Client: What is the target, and where does the binder sit?

Consultant: It is a glutathione peroxidase-like protein from Atheta coriaria. The binder, a nanobody, covers a site made mostly of loops, with a short stretch of helix.

Client: The target sequence is: MSQRVTRSAAAAGGKKPTLELPMEAKKVSKPKKTPTAKATKKAEETQKTAAIPENGDKAADDSIYAFTANDIKGTPVSLDKYKGHVCIIVNVASRCGHTKINYQQLVDLYEKYADDKGLKILAFPCNQFGAQEPGTPEAICKFVEKYNVKFDMFEKINVNGPNAHPLYKFLSSKLPDPKGKGDKIKWNFTKFIIDVDGKPVERFTPATKPITLVETLNKYW

The starting nanobody is: QVQLVESGGGLVQPGGSLRLSCAASGFSLRNYEVNWYRQVPGQGLEWVTSIGDEENIAYADSVKGRFTVSRDNPKSTVSLQMNSLKPEDTGVYYCMAIQYDDYDDKHWGQGTQVTVSS

This is the structural model for those sequences.
């Protein structure tokens, strides 16, 4: 934090200029050991539409298939549509110093493995890191056209903090940062690998180039 | 001491040019993404440009075609060439460096004033 900016008008008291970012997660106390998932029997609100037997199937309790997210057009998508597919879930941004390499290589992976291996890629725009995805759904769609994106673009979400999408709260709780830096998403282009049963199995840092994920993907398809 | 320092700001007439520099001392910018932001009076910070490596650069629409960012890793500097400056470009320009593999390792400069005025 630059304390050289002392009594400048924009920020109070010499605080470095902060971005107009969504509020980051506060320094909450460490999560205590959670109760086991067995106590979640009461959360059967999805019983009406899903008809999924909750008893005896711990994969459903521990999978992405319990979640719904809006696609980039605002249409709700139940993530159980991805059953049987290995997935990459990635938070994306159009204005990052990693954007070009990530989009190019995600497109290359999808082109090579979507038909051959059933690969799915779920991309979630997020403006929480450097304010690098401020655009509307329309602007984001226009941006990704230049990369010929054919994988699934979702609506912009928060991935950290009290307003984080439930999917990302789940992912972060299951797979901490590989560098041991806690649970939070650390920057644009954090990658999660999801197995054919919807379970998060590995998490990769933003610096991991998508093409290098093939070694890990081969373990799961 | 580990520092990130901007320089090159000043007063310039509309249509003029300035070249800002963002220099690291006490550490190397290798493996850092470097971002430029500007504090516009009456508004929050506005993102201007990001540079990862030399092939991964992004610009705000308002500066595309006028501003060029570049990096010189051996000298641990990033430069922002600002051409065809407009009064709307007036502000305090900050650089921020974030390491790709250690996200708690962020550095902000203290800012350099750019004033575009007749």
């Amino acid at each position: 934090m630059s304390q050289r900016v002392t009594r400048s008008a924009a920020a109070a008291g010499g605080k470095k200029p902060t971005l107009e970012l969504p509020m980051e997660a506060k320094k909450v106390s460490k999560p205590k050991k959670t109760p086991t998932a067995k106590a979640t029997k009461k959360a059967e609100e999805t019983q009406k539409t899903a008809a999924i037997p909750e008893n005896g199937d711990k994969a459903a309790d521990d999978s992405i298939y319990a979640f719904t997210a809006n696609d980039i057009k605002g249409t709700p998508v139940s993530l159980d549509k991805y059953k049987g597919h290995v997935c990459i879930i990635v938070n994306v941004a159009s204005r990052c110093g990693h954007t070009k390499i990530n989009y190019q290589q995600l497109v290359d992976l999808y082109e090579k493995y979507a038909d051959d291996k059933g690969l799915k890629i779920l991309a979630f725009p997020c403006n929480q890191f450097g304010a690098q995805e401020p655009g509307t759904p329309e602007a984001i769609c226009k941006f990704v056209e230049k990369y010929n994106v054919k994988f699934d673009m979702f609506e912009k979400i928060n991935v950290n903090g009290p307003n984080a999408h439930p999917l990302y709260k789940f992912l972060s709780s299951k797979l901490p940062d590989p560098k041991g830096k806690g649970d939070k998403i650390k920057w644009n282009f954090t990658k999660f690998i999801i197995d054919v049963d919807g379970k998060p199995v590995e998490r990769f840092t933003p610096a991991t180039k998508p093409i290098t994920l093939v070694e890990t993907l081969n373990k799961y398809w | 001491q580990v520092q990130l320092v901007e320089s090159g700001g000043g007063l310039v007439q509309p249509g003029g040019s300035l070249r800002l520099s963002c220099a690291a001392s006490g550490f190397s910018l290798r493996n850092y993404e470097v971002n430029w932001y500007r504090q516009v009076p009456g508004q929050g910070l506005e993102w201007v440009t990001s540079i990862g490596d030399e092939e991964n650069i992004a610009y705000a629409d308002s500066v595309k075609g006028r501003f060029t960012v570049s990096r010189d890793n051996p000298k641990s500097t990033v430069s922002l060439q600002m051409n065809s400056l407009k009064p709307e470009d007036t502000g305090v320009y900050y650089c921020m460096a974030i390491q790709y593999d250690d996200y708690d390792d962020k550095h902000w400069g203290q800012g350099t004033q750019v004033t575009v005025s007749s």

How should I read your answers?

Consultant: Every structure and every change in binding is computed, not measured. Numbering runs sequentially along each chain, without an antibody scheme. Each mutant is built on and compared with the current lead, initially the starting nanobody, and all replacements are in the binder.

Client: Say whether Y103W raises binding.

Consultant: It doesn't; it is predicted to lower it. In CDR3, Y103 rests against the target's K186, W187 and P206. Tryptophan keeps K186 and P206 but loses W187 as the pose shifts, suggesting that the larger ring fits this spot less well.

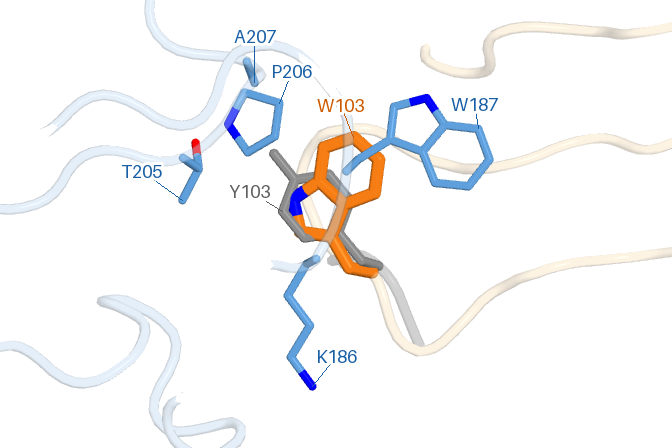
Y103W, with the old side chain in gray, the new one in orange and target residues, including K186, W187 and P206, in blue. Each close-up shows one of several predicted models, with close polar atoms joined by dashes; the text counts only contacts that most of the models share.

Client: Does the D104E mutant bind the target more tightly than the current lead?

Consultant: No, predicted binding is essentially unchanged. D104 in CDR3 only grazes the target's K181 and K186, and glutamate grazes K181 alone. Both are acidic, so an extra methylene at such a light contact probably matters little.

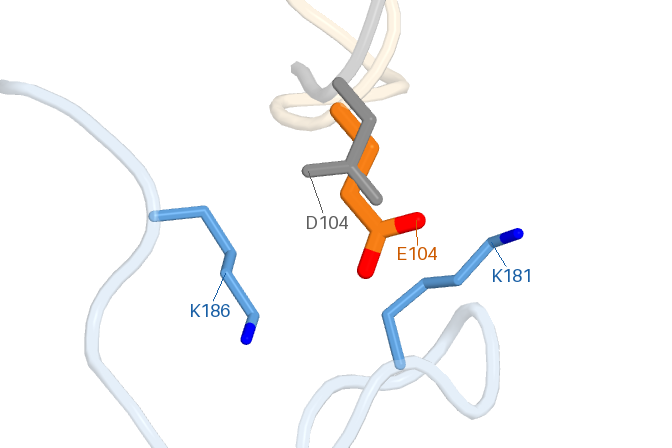
D104E beside target K181 and K186.

Client: I98V: keep or toss, binding-wise?

Consultant: Either; modelled binding is unaffected, so the lead keeps I98. This CDR3 residue lies against target W187, and so does valine. Both are branched and hydrophobic, and isoleucine's extra carbon appears dispensable.

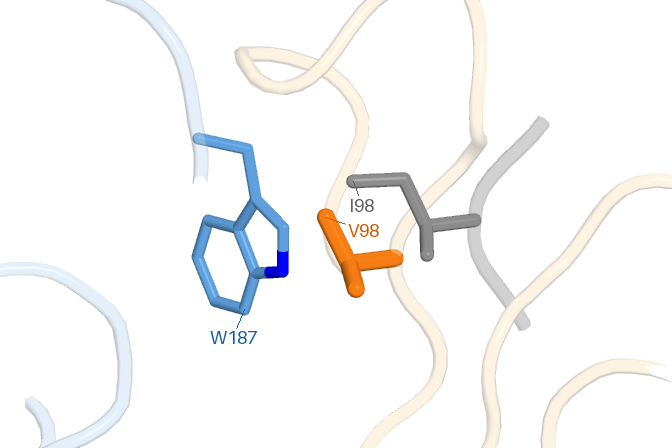
I98V beside target W187.

Client: Would G52L be a step backward for this binder?

Consultant: No, a predicted step forward, and it becomes the current lead. G52 in CDR2 hardly reaches target G97, whereas leucine settles against G97 and H98, plausibly filling space that glycine leaves empty. As the pose adjusts, binder E33 trades its hydrogen bond to target Q132 for one to W187, and binder K106 also meets W187.

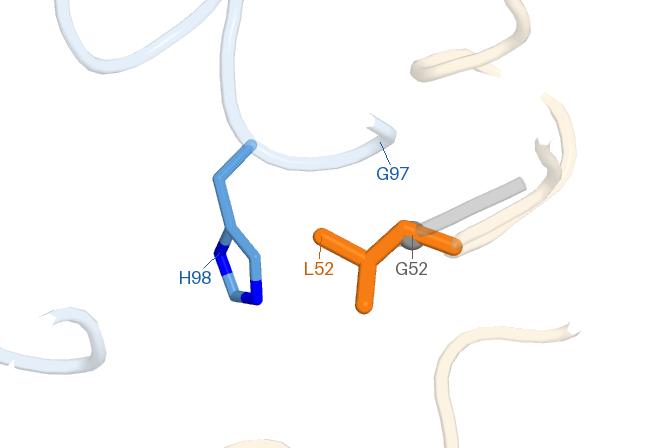
G52L beside target G97 and H98.

Client: If the Y100T mutant were made, would it lose grip on the target?

Consultant: No, its grip is expected to tighten greatly, and the replacement is carried forward. Y100 in CDR3 leans on target H98, while threonine only brushes H98 and A207. However, binder Y103 gains a hydrogen bond to the target's A207 backbone. Removing the bulky ring may let the loop seat better.

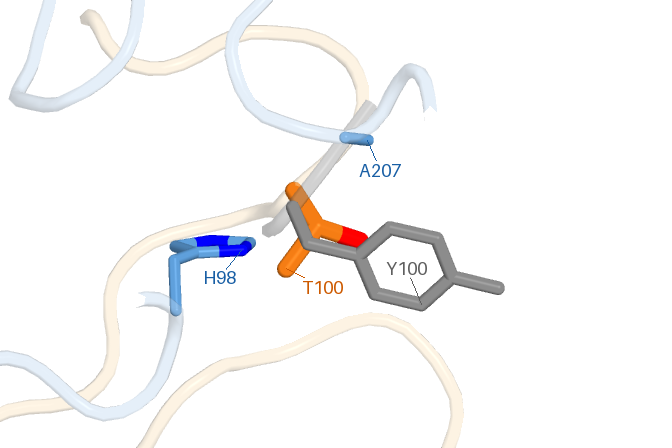
Y100T beside target H98 and A207.

Client: Say whether L52P raises binding.

Consultant: It doesn't; computed binding falls sharply. Proline keeps leucine's contact with target G97 but loses H98. Binder E33 loses its hydrogen bonds to the target's G97 backbone and W187, and binder S50 leaves target C96. Proline's short reach and constrained backbone could both disturb this patch.

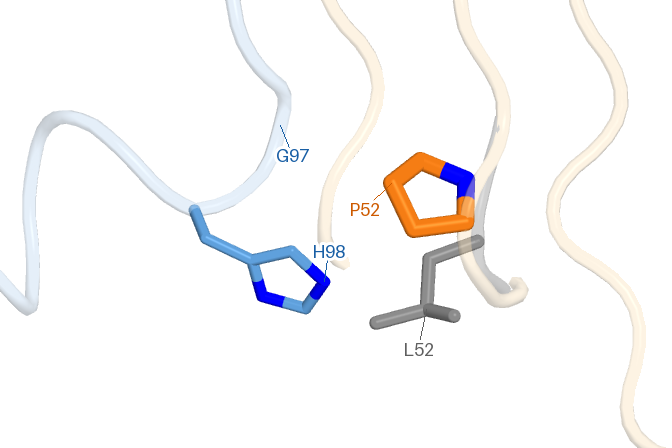
L52P beside target G97 and H98, with the old binder laid onto the new pose.

Client: Does the E55Y mutant bind more tightly than the current lead?

Consultant: No; predicted binding is weaker. This CDR2 position hydrogen-bonds to target K100 through its backbone, and tyrosine preserves that bond. Binder W108 loses contact with target P22 as the pose moves. Giving up a negative charge near a lysine may cost something, but the local contacts don't explain the result.

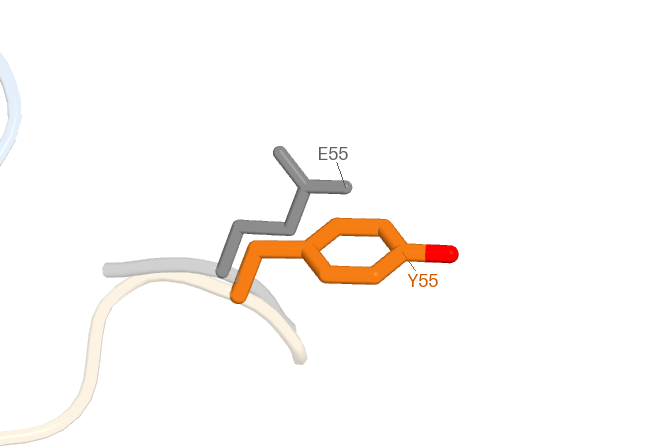
E55Y, with no target residue close enough to be drawn.

Client: S50F: keep or toss?

Consultant: Toss; modelled binding is much worse. S50 in CDR2 touches target C96 and hydrogen-bonds to Q132. Phenylalanine spreads over R95, C96 and G97 but cannot make that bond. Binder E33 switches from target W187 back to Q132, binder L52 leaves H98, and binder E55 loses its bond to K100. The ring seems to push its neighbors out of place, and a new contact between binder Y94 and target P17 doesn't compensate.

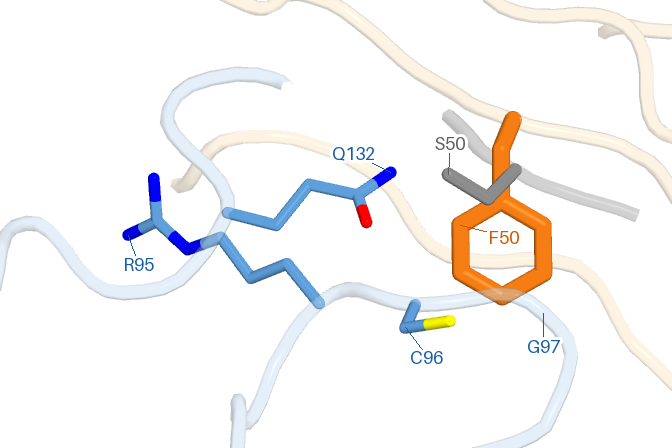
S50F beside target R95, C96, G97 and Q132.

Client: Would E33S be a step backward?

Consultant: Yes, predicted binding worsens. E33 in CDR1 lies against target G97 and hydrogen-bonds to its backbone and to W187. Serine merely skims G97, and binder W108 loses target P22. Although polar, serine is probably too short to bridge those partners as the carboxylate does.

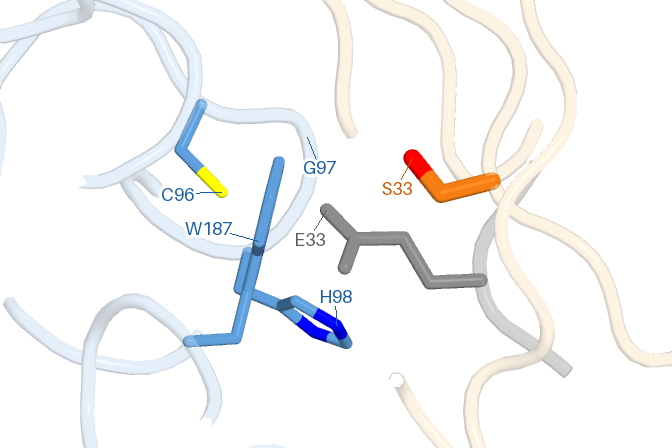
E33S beside target C96, G97, H98 and W187.

Client: Would a Y103T mutant lose grip on the target?

Consultant: Yes, its grip is expected to loosen. In the current lead, Y103 lies across target K186, W187 and P206 and hydrogen-bonds to H98 and the A207 backbone. Threonine keeps K186 and W187 and bonds to the K186 backbone, but gives up the rest. Binder T100 and D101 gain hydrogen bonds to target H98 and T205 respectively, apparently too little to replace the ring and its far-reaching hydroxyl.

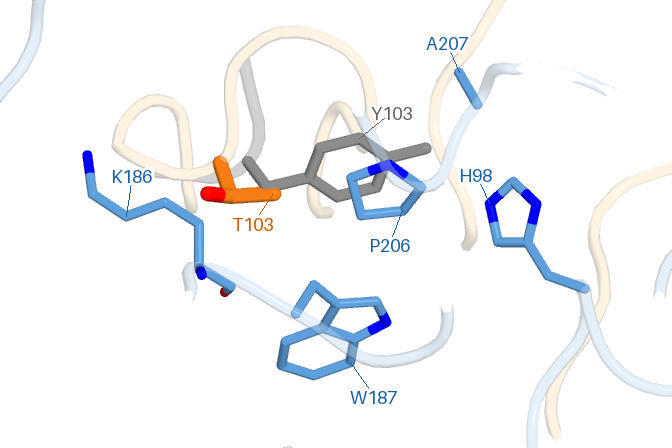
Y103T beside target H98, K186, W187, P206 and A207.

Client: Say whether L52Q raises binding.

Consultant: It doesn't; the prediction is a large drop. Glutamine retains target G97 but not H98. The hydrogen bonds from binder E33 to target W187 and from binder Y103 to target A207 also disappear. A polar amide seems a poor substitute for leucine's hydrophobic tip.

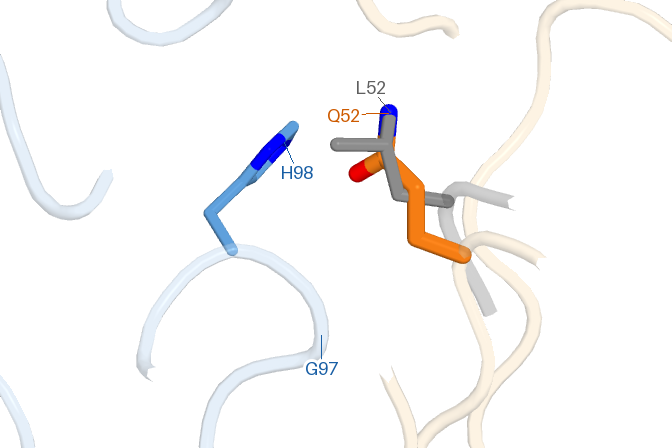
L52Q beside target G97 and H98.

Client: Does the L52K mutant bind more tightly than the current lead?

Consultant: No; computed binding is far weaker. Lysine touches target G97 and H98 just as leucine does, yet binder E33, E55 and Y103 lose their hydrogen bonds to target W187, K100 and A207 respectively. Reaching the same residues is evidently insufficient, and a charge may be costly to bury here.

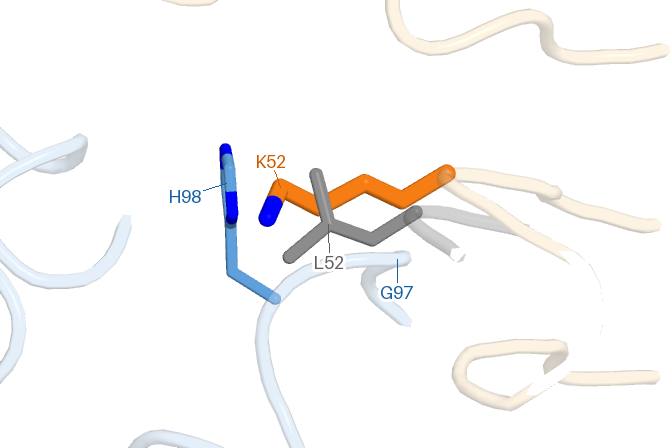
L52K beside target G97 and H98.

Client: E33R: keep or toss, binding-wise?

Consultant: Toss; predicted binding worsens severely. The mutant cannot be placed reliably on the target, so its contacts are unknown. Glutamate accepts hydrogen bonds from the target's G97 backbone and W187, a role that the longer, positively charged arginine presumably cannot fill.

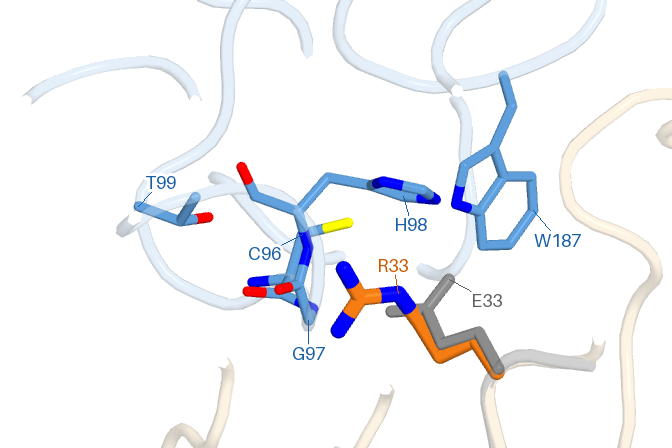
E33R laid onto the earlier design's pose, near target G97, H98 and W187.

Client: Would L52V be a step backward for this binder?

Consultant: Yes, modelled binding worsens, though less than with proline, glutamine or lysine. Valine still meets target G97 and H98, but binder E33, E55 and N56 lose hydrogen bonds to target G97, K100 and I101 respectively. Keeping both contacts with a nonpolar side chain may limit the damage, while its shorter reach may draw CDR2 out of position.

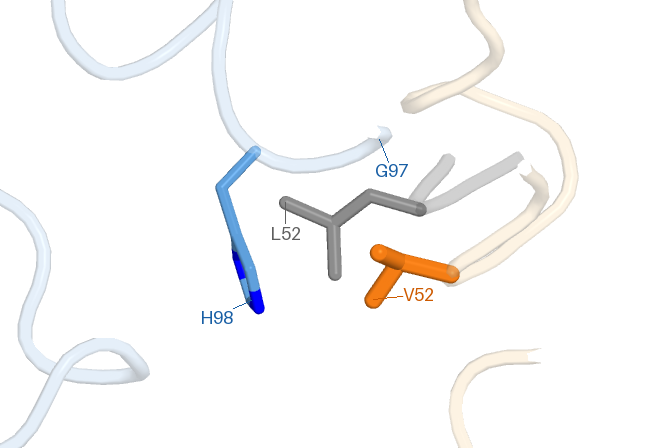
L52V beside target G97 and H98.

Client: If the S50G mutant were made, would it lose grip?

Consultant: Yes, its predicted grip loosens greatly. Serine's contact with target C96 and hydrogen bond to Q132 vanish, and glycine finds no lasting partner. Binder W47 gains contact with Q132, but binder E33 loses both its hydrogen bonds and binder Y103 loses its bond to target A207. Taken with S50F, this suggests the position needs a small side chain that can hydrogen-bond.

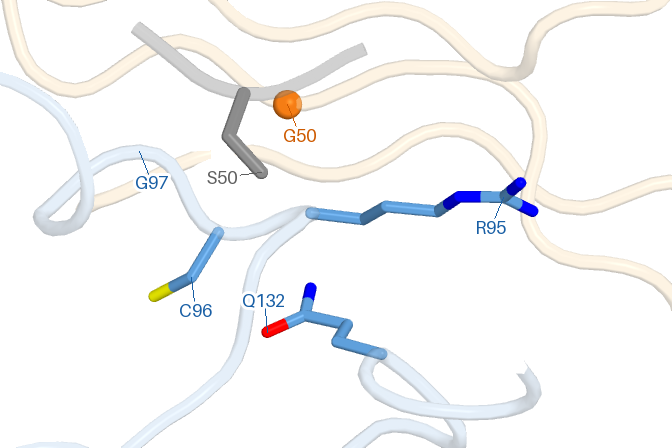
S50G beside target R95, C96, G97 and Q132.

Client: Say whether Q99G raises binding.

Consultant: It does in the prediction, and this mutant becomes the current lead. Neither glutamine nor glycine at this CDR3 position touches the target consistently, so contacts don't explain the gain. The pose shifts, and glycine's backbone freedom might help the loop settle, but that is conjecture.

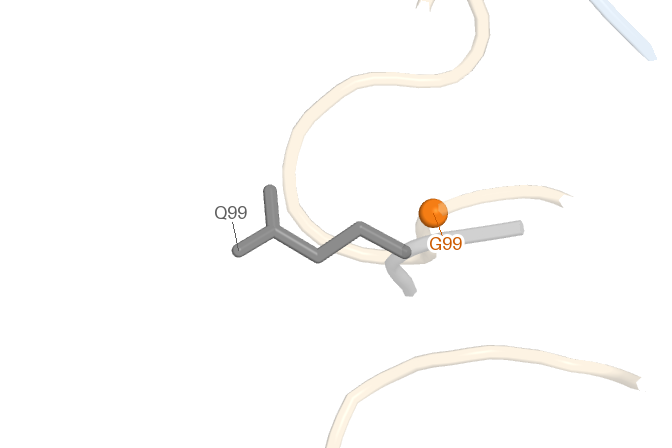
Q99G, with no target residue close enough to be drawn.

Client: Does the M96K mutant bind more tightly than the current lead?

Consultant: No; binding is predicted to be weaker. M96, at the base of CDR3, presses against target W187, which lysine scarcely touches. Binder W108 gains a contact with target T18 without making up the difference. Nonpolar methionine probably suits the indole surface better than a charged amine does.

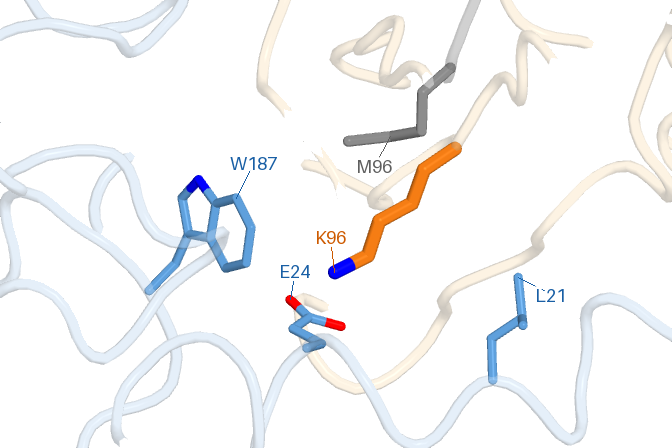
M96K with target L21, E24 and W187.

Client: Which design comes out best overall?

Consultant: G52L/Q99G/Y100T, which is predicted to bind far better than the starting nanobody and has a confidently modelled interface. Its sequence is: QVQLVESGGGLVQPGGSLRLSCAASGFSLRNYEVNWYRQVPGQGLEWVTSILDEENIAYADSVKGRFTVSRDNPKSTVSLQMNSLKPEDTGVYYCMAIGTDDYDDKHWGQGTQVTVSS

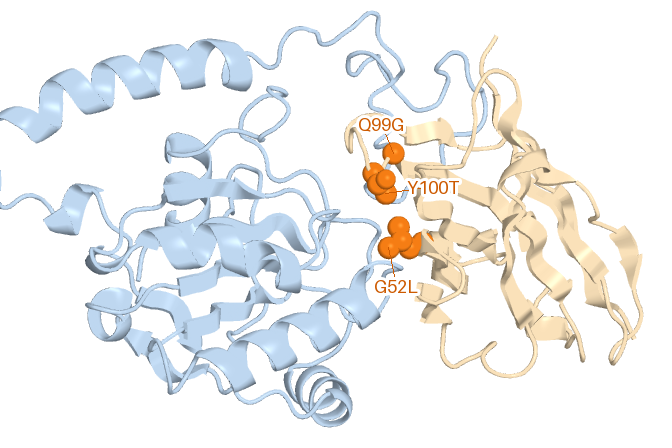
The whole final complex, with the target in pale blue, the binder in pale orange and G52L/Q99G/Y100T as orange spheres.

Client: What does this target want from a binder?

Consultant: The predictions favor a binder that links the target's R95 to I101 stretch with the surface around W187. At binder position 33 they favor glutamate, which bridges the target's G97 backbone and W187. Position 50 suits a small polar serine that bonds to target Q132, and position 52 suits leucine, hydrophobic and long enough to cover G97 and H98. These positions appear coupled, since every replacement of S50 or L52 costs E33 at least one of its hydrogen bonds.

In CDR3, the predictions favor tyrosine at 103, with its ring across target K186, W187 and P206 and hydrogen bonds to H98 and A207. They also favor nonpolar side chains against W187: methionine at 96, and isoleucine or valine at 98. Glycine at 99 and threonine at 100 do better than the larger originals despite little direct contact. Binder D102 and D104 form salt bridges with target K181 and K186 in the final model, although glutamate does as well at 104 in the starting design.

For predicted binding, avoid shortening E33 or reversing its charge, putting a ring or glycine at 50, and placing polar, charged or shorter residues at 52. Avoid tyrosine at 55, lysine at 96, and tryptophan or threonine at 103 as well. Above all, the predictions favor side chains that fit their own spot while letting their neighbors stay hydrogen-bonded to the target.